Recognition of a Vagococcus PTS EIIB domain by a nanobody

A phenylalanine, next to a leucine in a surface loop, was the most distinctive residue of the site. The target was a PTS EIIB type-3 domain-containing protein from Vagococcus, possibly represented here by a single domain, and the binder was a nanobody. All structures and binding outcomes described here were computed, and none was measured.

Target sequence: MKKAILIYGPTPILFGIGNNKKLVKAVQTKINEEGLHWEFDFDSTESDPEAILKQGNALIVVLPTLELTFDKSLLPQDQLLQLSSLEYHQNDISRIIAFMKKN

Starting nanobody: QVKLEESGGGSVQTGGSLRLTCAASGRTFIILDMGWFRQAPGKEREFVSGIDWDVGIPGYADSVKGRFTISRDNAKNTVDLQMNSLKPEDTAIYYCAAQVVVRRGGRLVLENYWGQGTQVTVSS

The two are predicted to dock like this:
Amino acid sequence: MKKAILIYGPTPILFGIGNNKKLVKAVQTKINEEGLHWEFDFDSTESDPEAILKQGNALIVVLPTLELTFDKSLLPQDQLLQLSSLEYHQNDISRIIAFMKKN
Amino acid sequence: QVKLEESGGGSVQTGGSLRLTCAASGRTFIILDMGWFRQAPGKEREFVSGIDWDVGIPGYADSVKGRFTISRDNAKNTVDLQMNSLKPEDTAIYYCAAQVVVRRGGRLVLENYWGQGTQVTVSS
Repeated sequence: MKKAILIYGPTPILFGIGNNKKLVKAVQTKINEEGLHWEFDFDSTESDPEAILKQGNALIVVLPTLELTFDKSLLPQDQLLQLSSLEYHQNDISRIIAFMKKN
Repeated sequence: QVKLEESGGGSVQTGGSLRLTCAASGRTFIILDMGWFRQAPGKEREFVSGIDWDVGIPGYADSVKGRFTISRDNAKNTVDLQMNSLKPEDTAIYYCAAQVVVRRGGRLVLENYWGQGTQVTVSS
């Protein structure tokens, strides 16, 4: 069972909280529908790159609001997926699912 | 670093309309999201409406859908909230809020900013 997490940041999210839950649920539903051997959930580390690395996550998905402020330099670059604003607002999970099918 | 200034509040009768404006100003910053919260006497502050700065997708609380319209002007760094069909339960202090990237020393950080609020009063 491989783990993937959504990085939504330590700073309180004022807008789009429902979109975060919608995104996570859509991925979980698709995982179950296709029988993928993955788990997907919210980050529990308060966006700490060292803690994220120690968890052994196979995919790290980053919200568009954090593109400029989340420090990706300590993480495996081939396991990072930076969502665009358009993907996020349209609930477009296709790149996440494609990654899970390939890996 | 960033200042948010609201305008357009006031008093109207039930069924009336008001338009709120919020302007963001300050030194070097990037707006990510901007919008409105409100707080009625004795209640917690609640989300009203917000808009994504990149693609301009609006969001609304269920209590205001169909009555309120949010829009943004990238050139002026403003958001407007057009409030139609106002009800006494819309009476509150309306606060502008923004999620913004600013430079703090040598790094970029995400910060939340709030305006001082503008009163909206809807009489029966």

Residues are numbered sequentially along each chain, not by an antibody convention. The target's loop carried Pro12, Leu14, Phe15 and Gly16. The site also included Thr65, Leu66, Ser85 and His89 in helices, and Leu68 and Thr69 in another loop. Each step altered the running best, initially the starting nanobody, and was compared with it.

Step 1. A97V+L110Y altered two CDR3 residues. Ala97 had only grazed the target's Leu14 and Phe15, while Leu110 had rested against its Thr11 and hydrogen-bonded to it through the backbone. Predicted affinity was lower, and no reliable pose emerged. Both replacements added bulk, so crowding was plausible, but neither could be blamed alone.

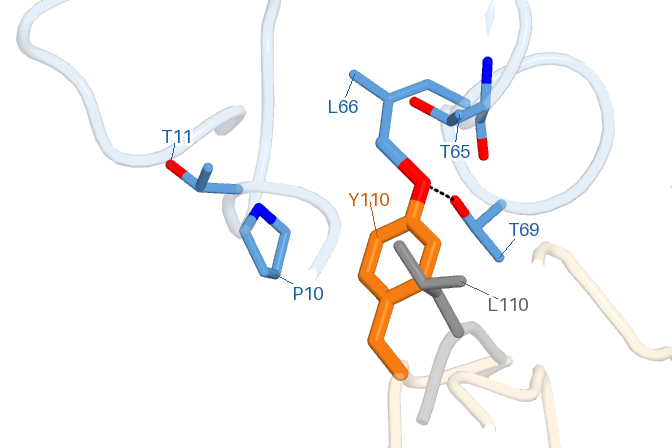
L110Y near the target's Thr11, Thr65, Leu66 and Thr69, with the old side chain gray, the new one orange and target residues blue. These views use one predicted model apiece and draw its polar contacts as dashes; the description keeps to bonds found in a majority of the models.

Step 2. L108I+L110A again changed CDR3, where Leu108 had brushed the target's Leu68 and Thr69 and Leu110 had met Thr11. The variant was a poorer predicted binder and could not be placed with confidence. Branching near the backbone at 108 or lost nonpolar surface at 110 might have been responsible.

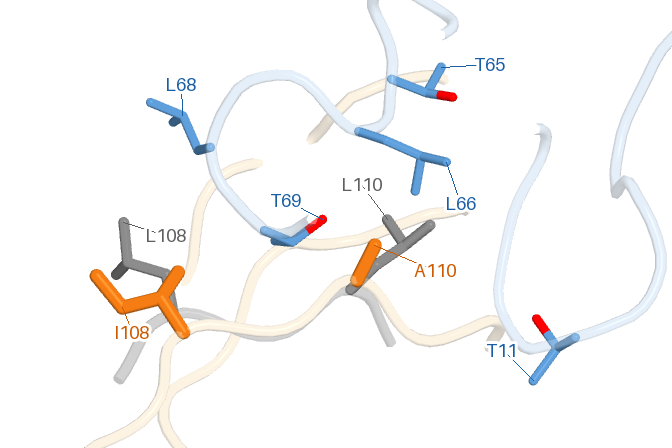
L108I+L110A with the target's Thr11, Leu66, Leu68 and Thr69.

Step 3. I57R put a long, positive side chain in CDR2, where isoleucine had lain against the target's His89. Computed binding went down, and the pose became uncertain. A flexible, charged group was probably a poor substitute for compact hydrocarbon beside the histidine ring.

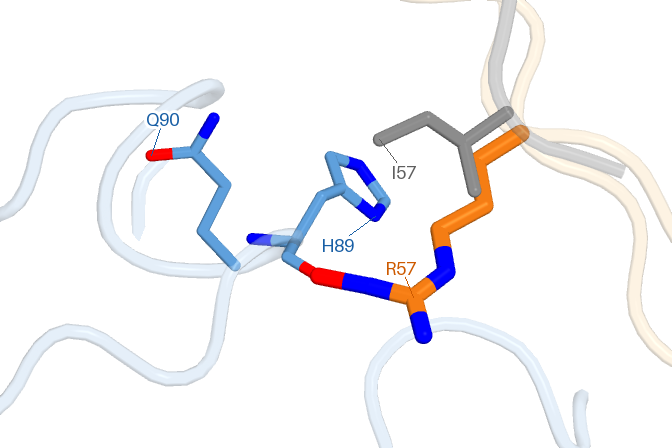
I57R beside the target's His89 and Gln90.

Step 4. G50E+L110A added a side chain in CDR2, where Gly50 had scarcely reached the target's Phe15, and shortened Leu110 beside Thr11. The pair came out ahead in the prediction and became the running best. Glu50 now leaned on Phe15, and Ala110 retained both the contact and the backbone hydrogen bond with Thr11. The glutamate's methylene groups may have filled space beside the ring, although G50E was not tested alone.

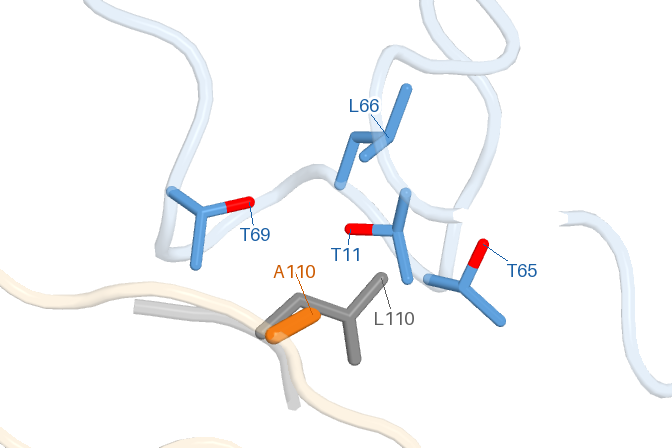
L110A among the target's Thr11, Thr65, Leu66 and Thr69.

Step 5. D54F+N112M made two polar residues nonpolar. Asp54 in CDR2 had hydrogen-bonded to the target's Ser85, and Asn112 in CDR3 had bonded to the backbone of its Pro12 while touching Leu14. Predicted affinity was far lower, with no dependable pose. Neither new side chain could reproduce the old hydrogen bond, a likely cost that could not be divided between them.

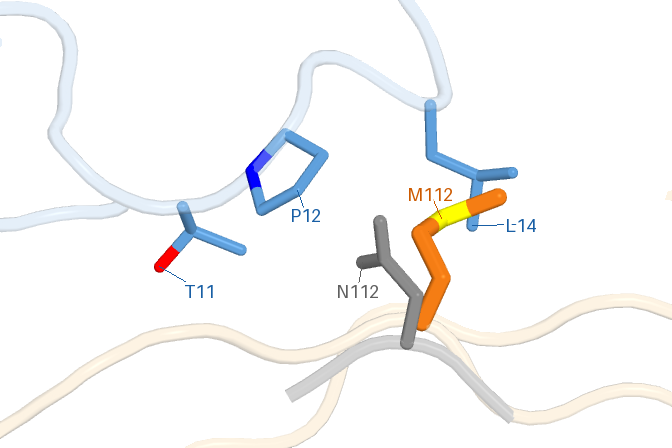
N112M, laid onto the earlier design's pose, near the target's Thr11, Pro12 and Leu14.

Step 6. N112F changed only the asparagine that had engaged the target's Pro12 backbone and Leu14. The modelled interface deteriorated sharply, and the nanobody had no well-defined placement. Together with the previous step, this suggested that the position needed a small hydrogen-bond donor more than additional hydrophobic surface.

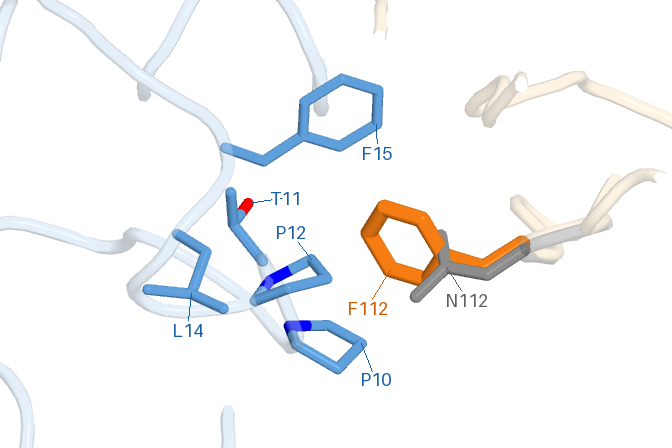
N112F beside the target's Pro12, Leu14 and Phe15.

Step 7. A110I enlarged the CDR3 alanine, which had touched the target's Thr11 and formed a backbone hydrogen bond with it. Computed binding went up, and the change was carried forward alongside Glu50. Ile110 contacted Thr69 instead of Thr11. The branched hydrocarbon apparently fitted well enough there to outweigh the lost hydrogen bond.

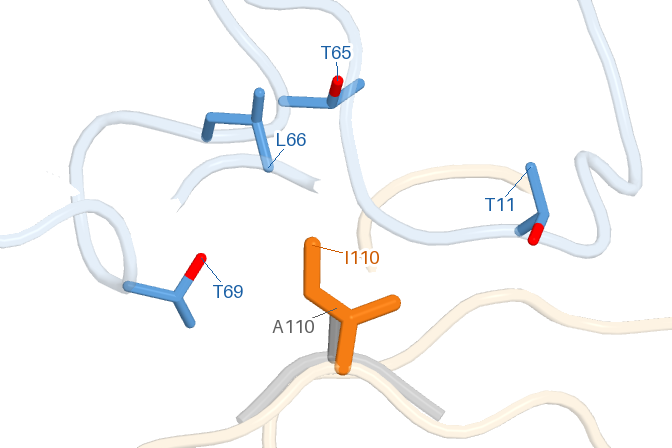
A110I among the target's Thr11, Thr65, Leu66 and Thr69.

Step 8. L32M replaced the CDR1 leucine that had sat against the target's Thr65. This was a much poorer predicted binder, for which no trustworthy pose was found. Since methionine is also hydrophobic and of similar size, leucine's branched shape may have mattered.

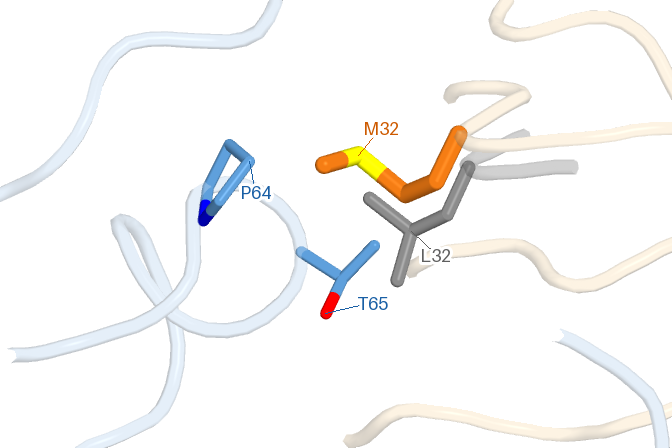
L32M near the target's Pro64 and Thr65.

Step 9. L32Q offered the target's Thr65 a polar amide in place of the same leucine. It came out behind in the prediction. Gln32 still touched Thr65, so the contacts did not explain the loss. Like methionine, it may have matched the local surface less closely than leucine.

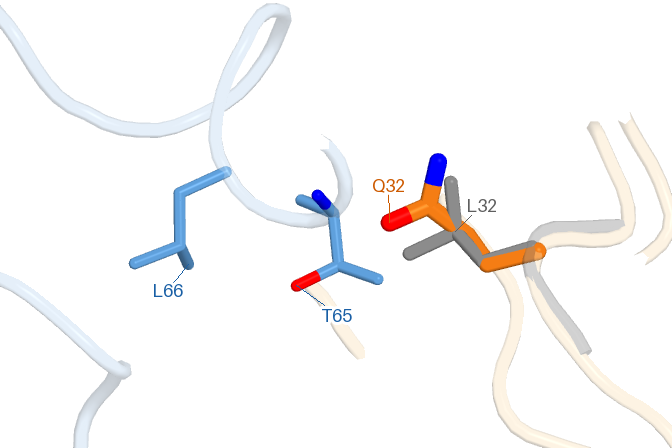
L32Q near the target's Thr65 and Leu66.

Step 10. I57K substituted lysine for the CDR2 isoleucine next to the target's His89. Computed binding fell steeply, leaving the pose unresolved. Both long cations had now fared worse than isoleucine, which pointed to a preference for a compact, uncharged neighbour for the histidine.

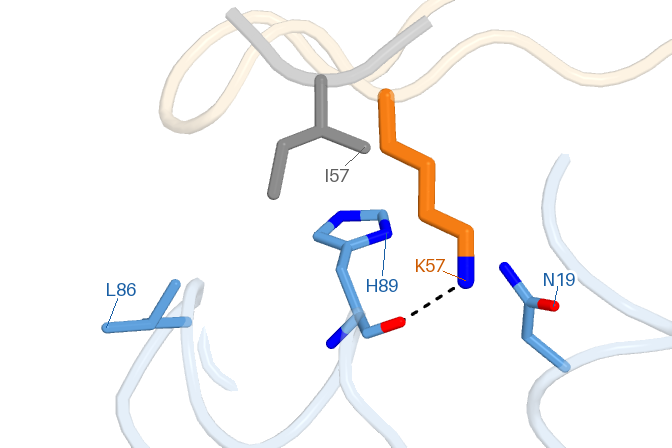
I57K with the target's Asn19, Leu86 and His89.

Step 11. L32I+D33E made two conservative changes in CDR1, where Leu32 had met the target's Thr65 and Asp33 its Phe15. Predicted affinity was lower. Both new residues kept those partners. The binder's Glu50 gained a hydrogen bond to the target's Gly16 backbone, while framework Phe47 lost contact with Phe15. The fit around the ring seemed to have shifted, but the cost could not be assigned to either change.

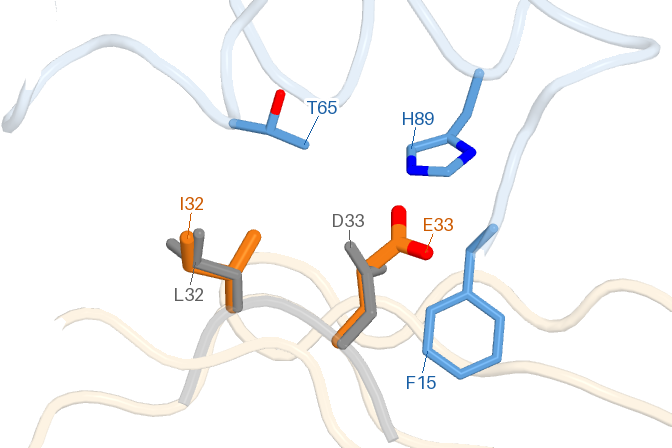
L32I+D33E with the target's Phe15, Thr65 and His89.

Step 12. E50G+I110P removed the CDR2 side chain that had leaned on the target's Phe15 and put proline in place of the CDR3 isoleucine at Thr69. The variant came out far behind in the prediction, without a convincing pose. Glycine presumably reopened space beside the ring, and proline may have distorted CDR3, but their effects were not separated.

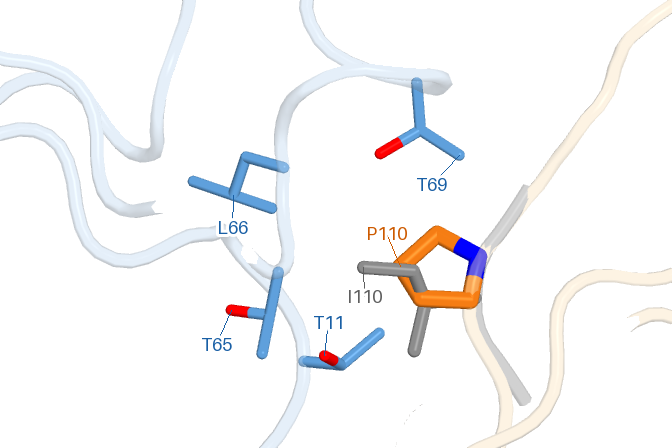
I110P among the target's Thr11, Thr65, Leu66 and Thr69.

Step 13. Q99N shortened by one methylene a CDR3 residue that had touched the target's Leu14 and Phe15. Predicted affinity dropped a long way. Asn99 retained Phe15 but no longer reached Leu14. Because the amide group was conserved, side-chain length was the likely issue.

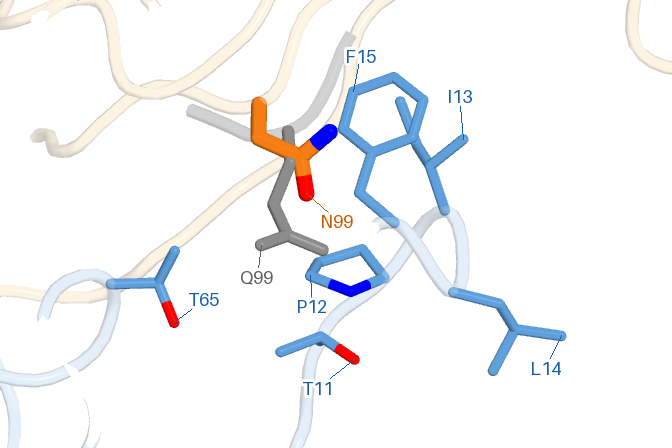
Q99N beside the target's Pro12, Leu14 and Phe15.

Step 14. D52T replaced a CDR2 aspartate that had lain against the target's His89. The modelled interface deteriorated. Thr52 still met His89, and the binder's Ile110 gained contact with the target's Thr11, but its Asp54 no longer rested against Ser85. A carboxylate may have suited the histidine better, or helped to position the neighbouring part of CDR2.

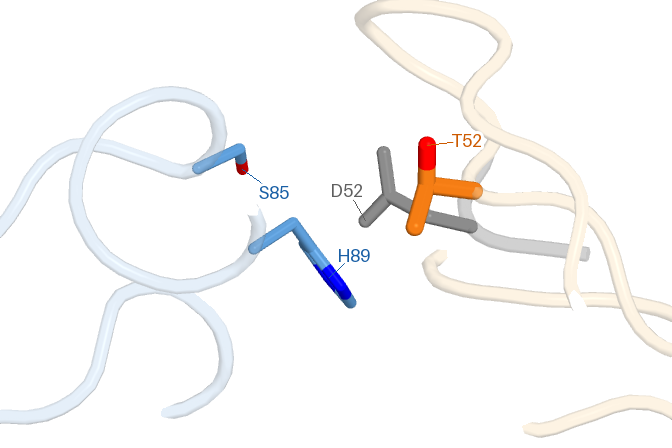
D52T near the target's Ser85 and His89.

Step 15. G35P put a rigid ring at the end of CDR1, where glycine had made only glancing contact with the target's Phe15. The result was a far poorer predicted binder. Pro35 did meet Phe15, but framework Trp114 lost the target's Leu14. Proline restricts the backbone and lacks an amide hydrogen, so it may have disturbed the strand supporting this surface.

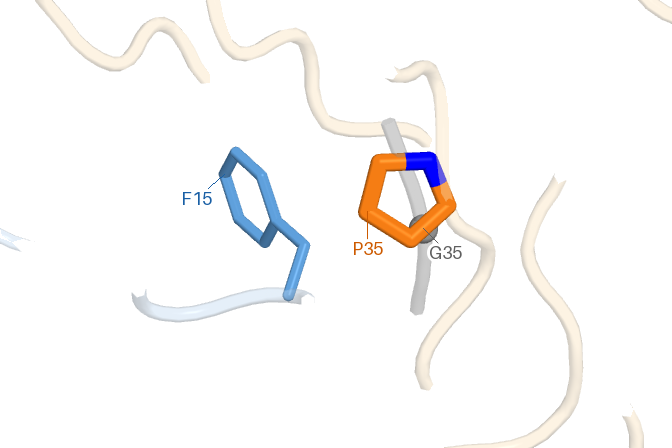
G35P beside the target's Phe15.

Step 16. I30M lengthened a CDR1 residue that had been only just within reach of the target's Leu68. Computed binding was essentially unchanged, and the running best kept isoleucine. Met30 made fuller contact with Leu68, but this apparently peripheral patch offered little in return.

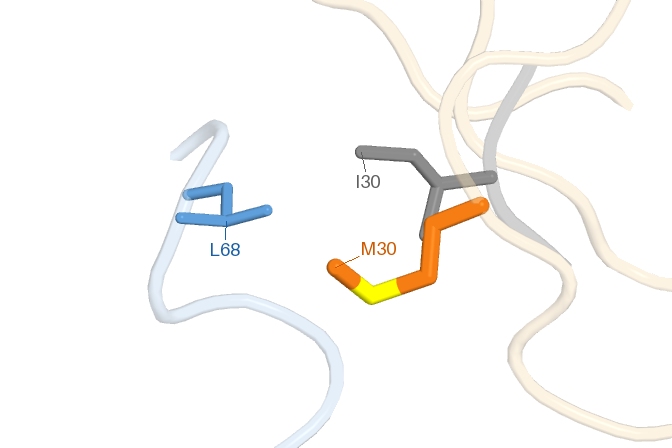
I30M beside the target's Leu68.

Step 17. E50Q+V109M neutralized the CDR2 glutamate at the target's Phe15 and lengthened a CDR3 valine that had skimmed Thr69. Predicted affinity was much lower, and no pose could be assigned reliably. Glutamine preserves glutamate's size, so the charge may have mattered, although the methionine could equally have disrupted CDR3.

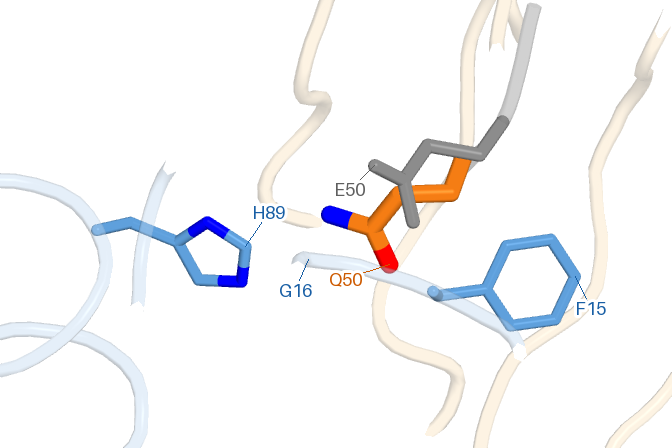
E50Q near the target's Phe15, Gly16 and His89.

Step 18. D33Y exchanged the CDR1 aspartate against the target's Phe15 for an aromatic residue. The modelled interface improved greatly, and this variant became the running best. Tyr33 touched both Phe15 and Thr65. Elsewhere, the binder's Glu50 bonded to the Gly16 backbone, its Val55 met His89 and its Ala97 met Phe15, while its Phe47 lost that ring. The Gly16 bond and the loss at Phe47 had also appeared in step 11, so the likelier explanation was tyrosine itself, a broad, uncharged partner for phenylalanine.

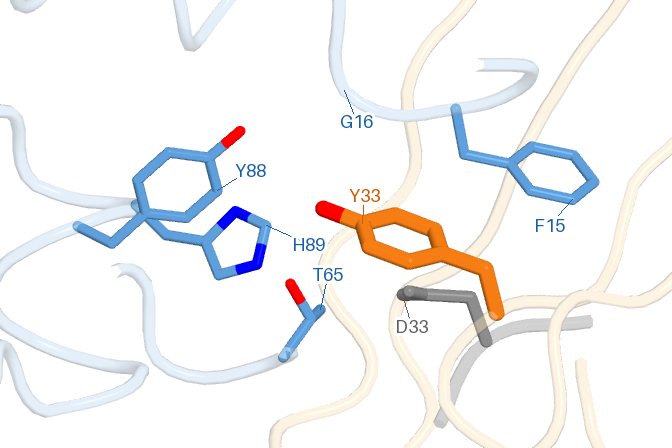
D33Y among the target's Phe15, Gly16, Thr65, Tyr88 and His89.

Step 19. Y33V+I57L reduced the CDR1 tyrosine spanning the target's Phe15 and Thr65, and moved the branch point of the CDR2 isoleucine at His89. Computed binding went down heavily. Val33 reached only Phe15, Leu57 kept His89, and the binder's Ile110 lost a contact with the target's Leu66. Removal of the aromatic bridge was a plausible cause, though I57L may have contributed.

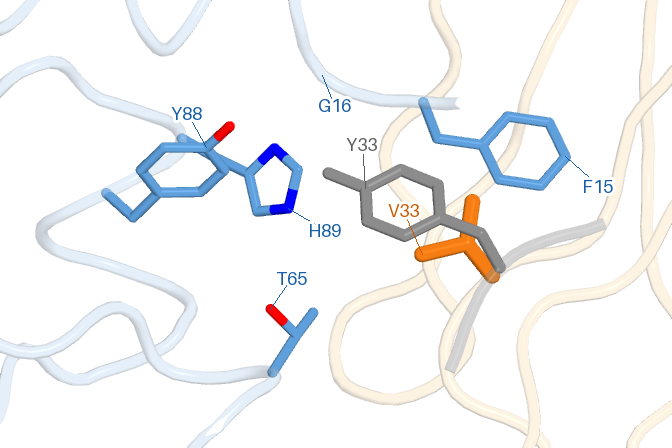
Y33V among the target's Phe15, Gly16, Thr65, Tyr88 and His89.

The best design overall was that of step 18, which differed from the start by D33Y+G50E+L110I. It was a far better predicted binder than the starting nanobody, and its interface was modelled with confidence.

Final nanobody: QVKLEESGGGSVQTGGSLRLTCAASGRTFIILYMGWFRQAPGKEREFVSEIDWDVGIPGYADSVKGRFTISRDNAKNTVDLQMNSLKPEDTAIYYCAAQVVVRRGGRLVIENYWGQGTQVTVSS

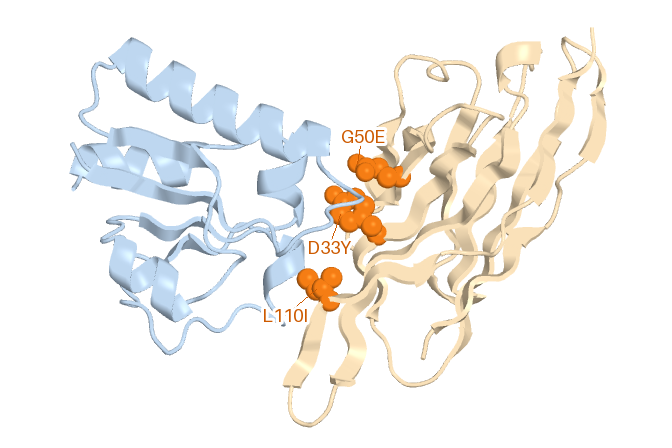
The final complex, with the target pale blue, the binder pale orange and side chains that differ from the start shown as orange spheres.

The predictions favored a binder that surrounded the target's Phe15, with an aromatic residue at 33 reaching on to Thr65, glutamate at 50 also bonding to the Gly16 backbone, and the length of glutamine at 99. The binder's Ala97 and framework Phe37 completed that enclosure. The target's Leu14 was covered by the binder's Phe37, Trp114 and Asn112, whose small amide bonded to the Pro12 backbone.

Around this centre, the predictions favored branched nonpolar side chains on the binder: Leu32 against Thr65, Ile110 against Leu66 and Thr69, and Ile57 against His89. Aspartate was preferred to threonine at 52, also beside His89, and Asp54 supplied a hydrogen bond to Ser85. They disfavored long cations at 57, large nonpolar residues at 112, a shorter amide at 99, proline at 35 and each replacement tried for Leu32. Closer contact with the target's Leu68 brought no predicted benefit.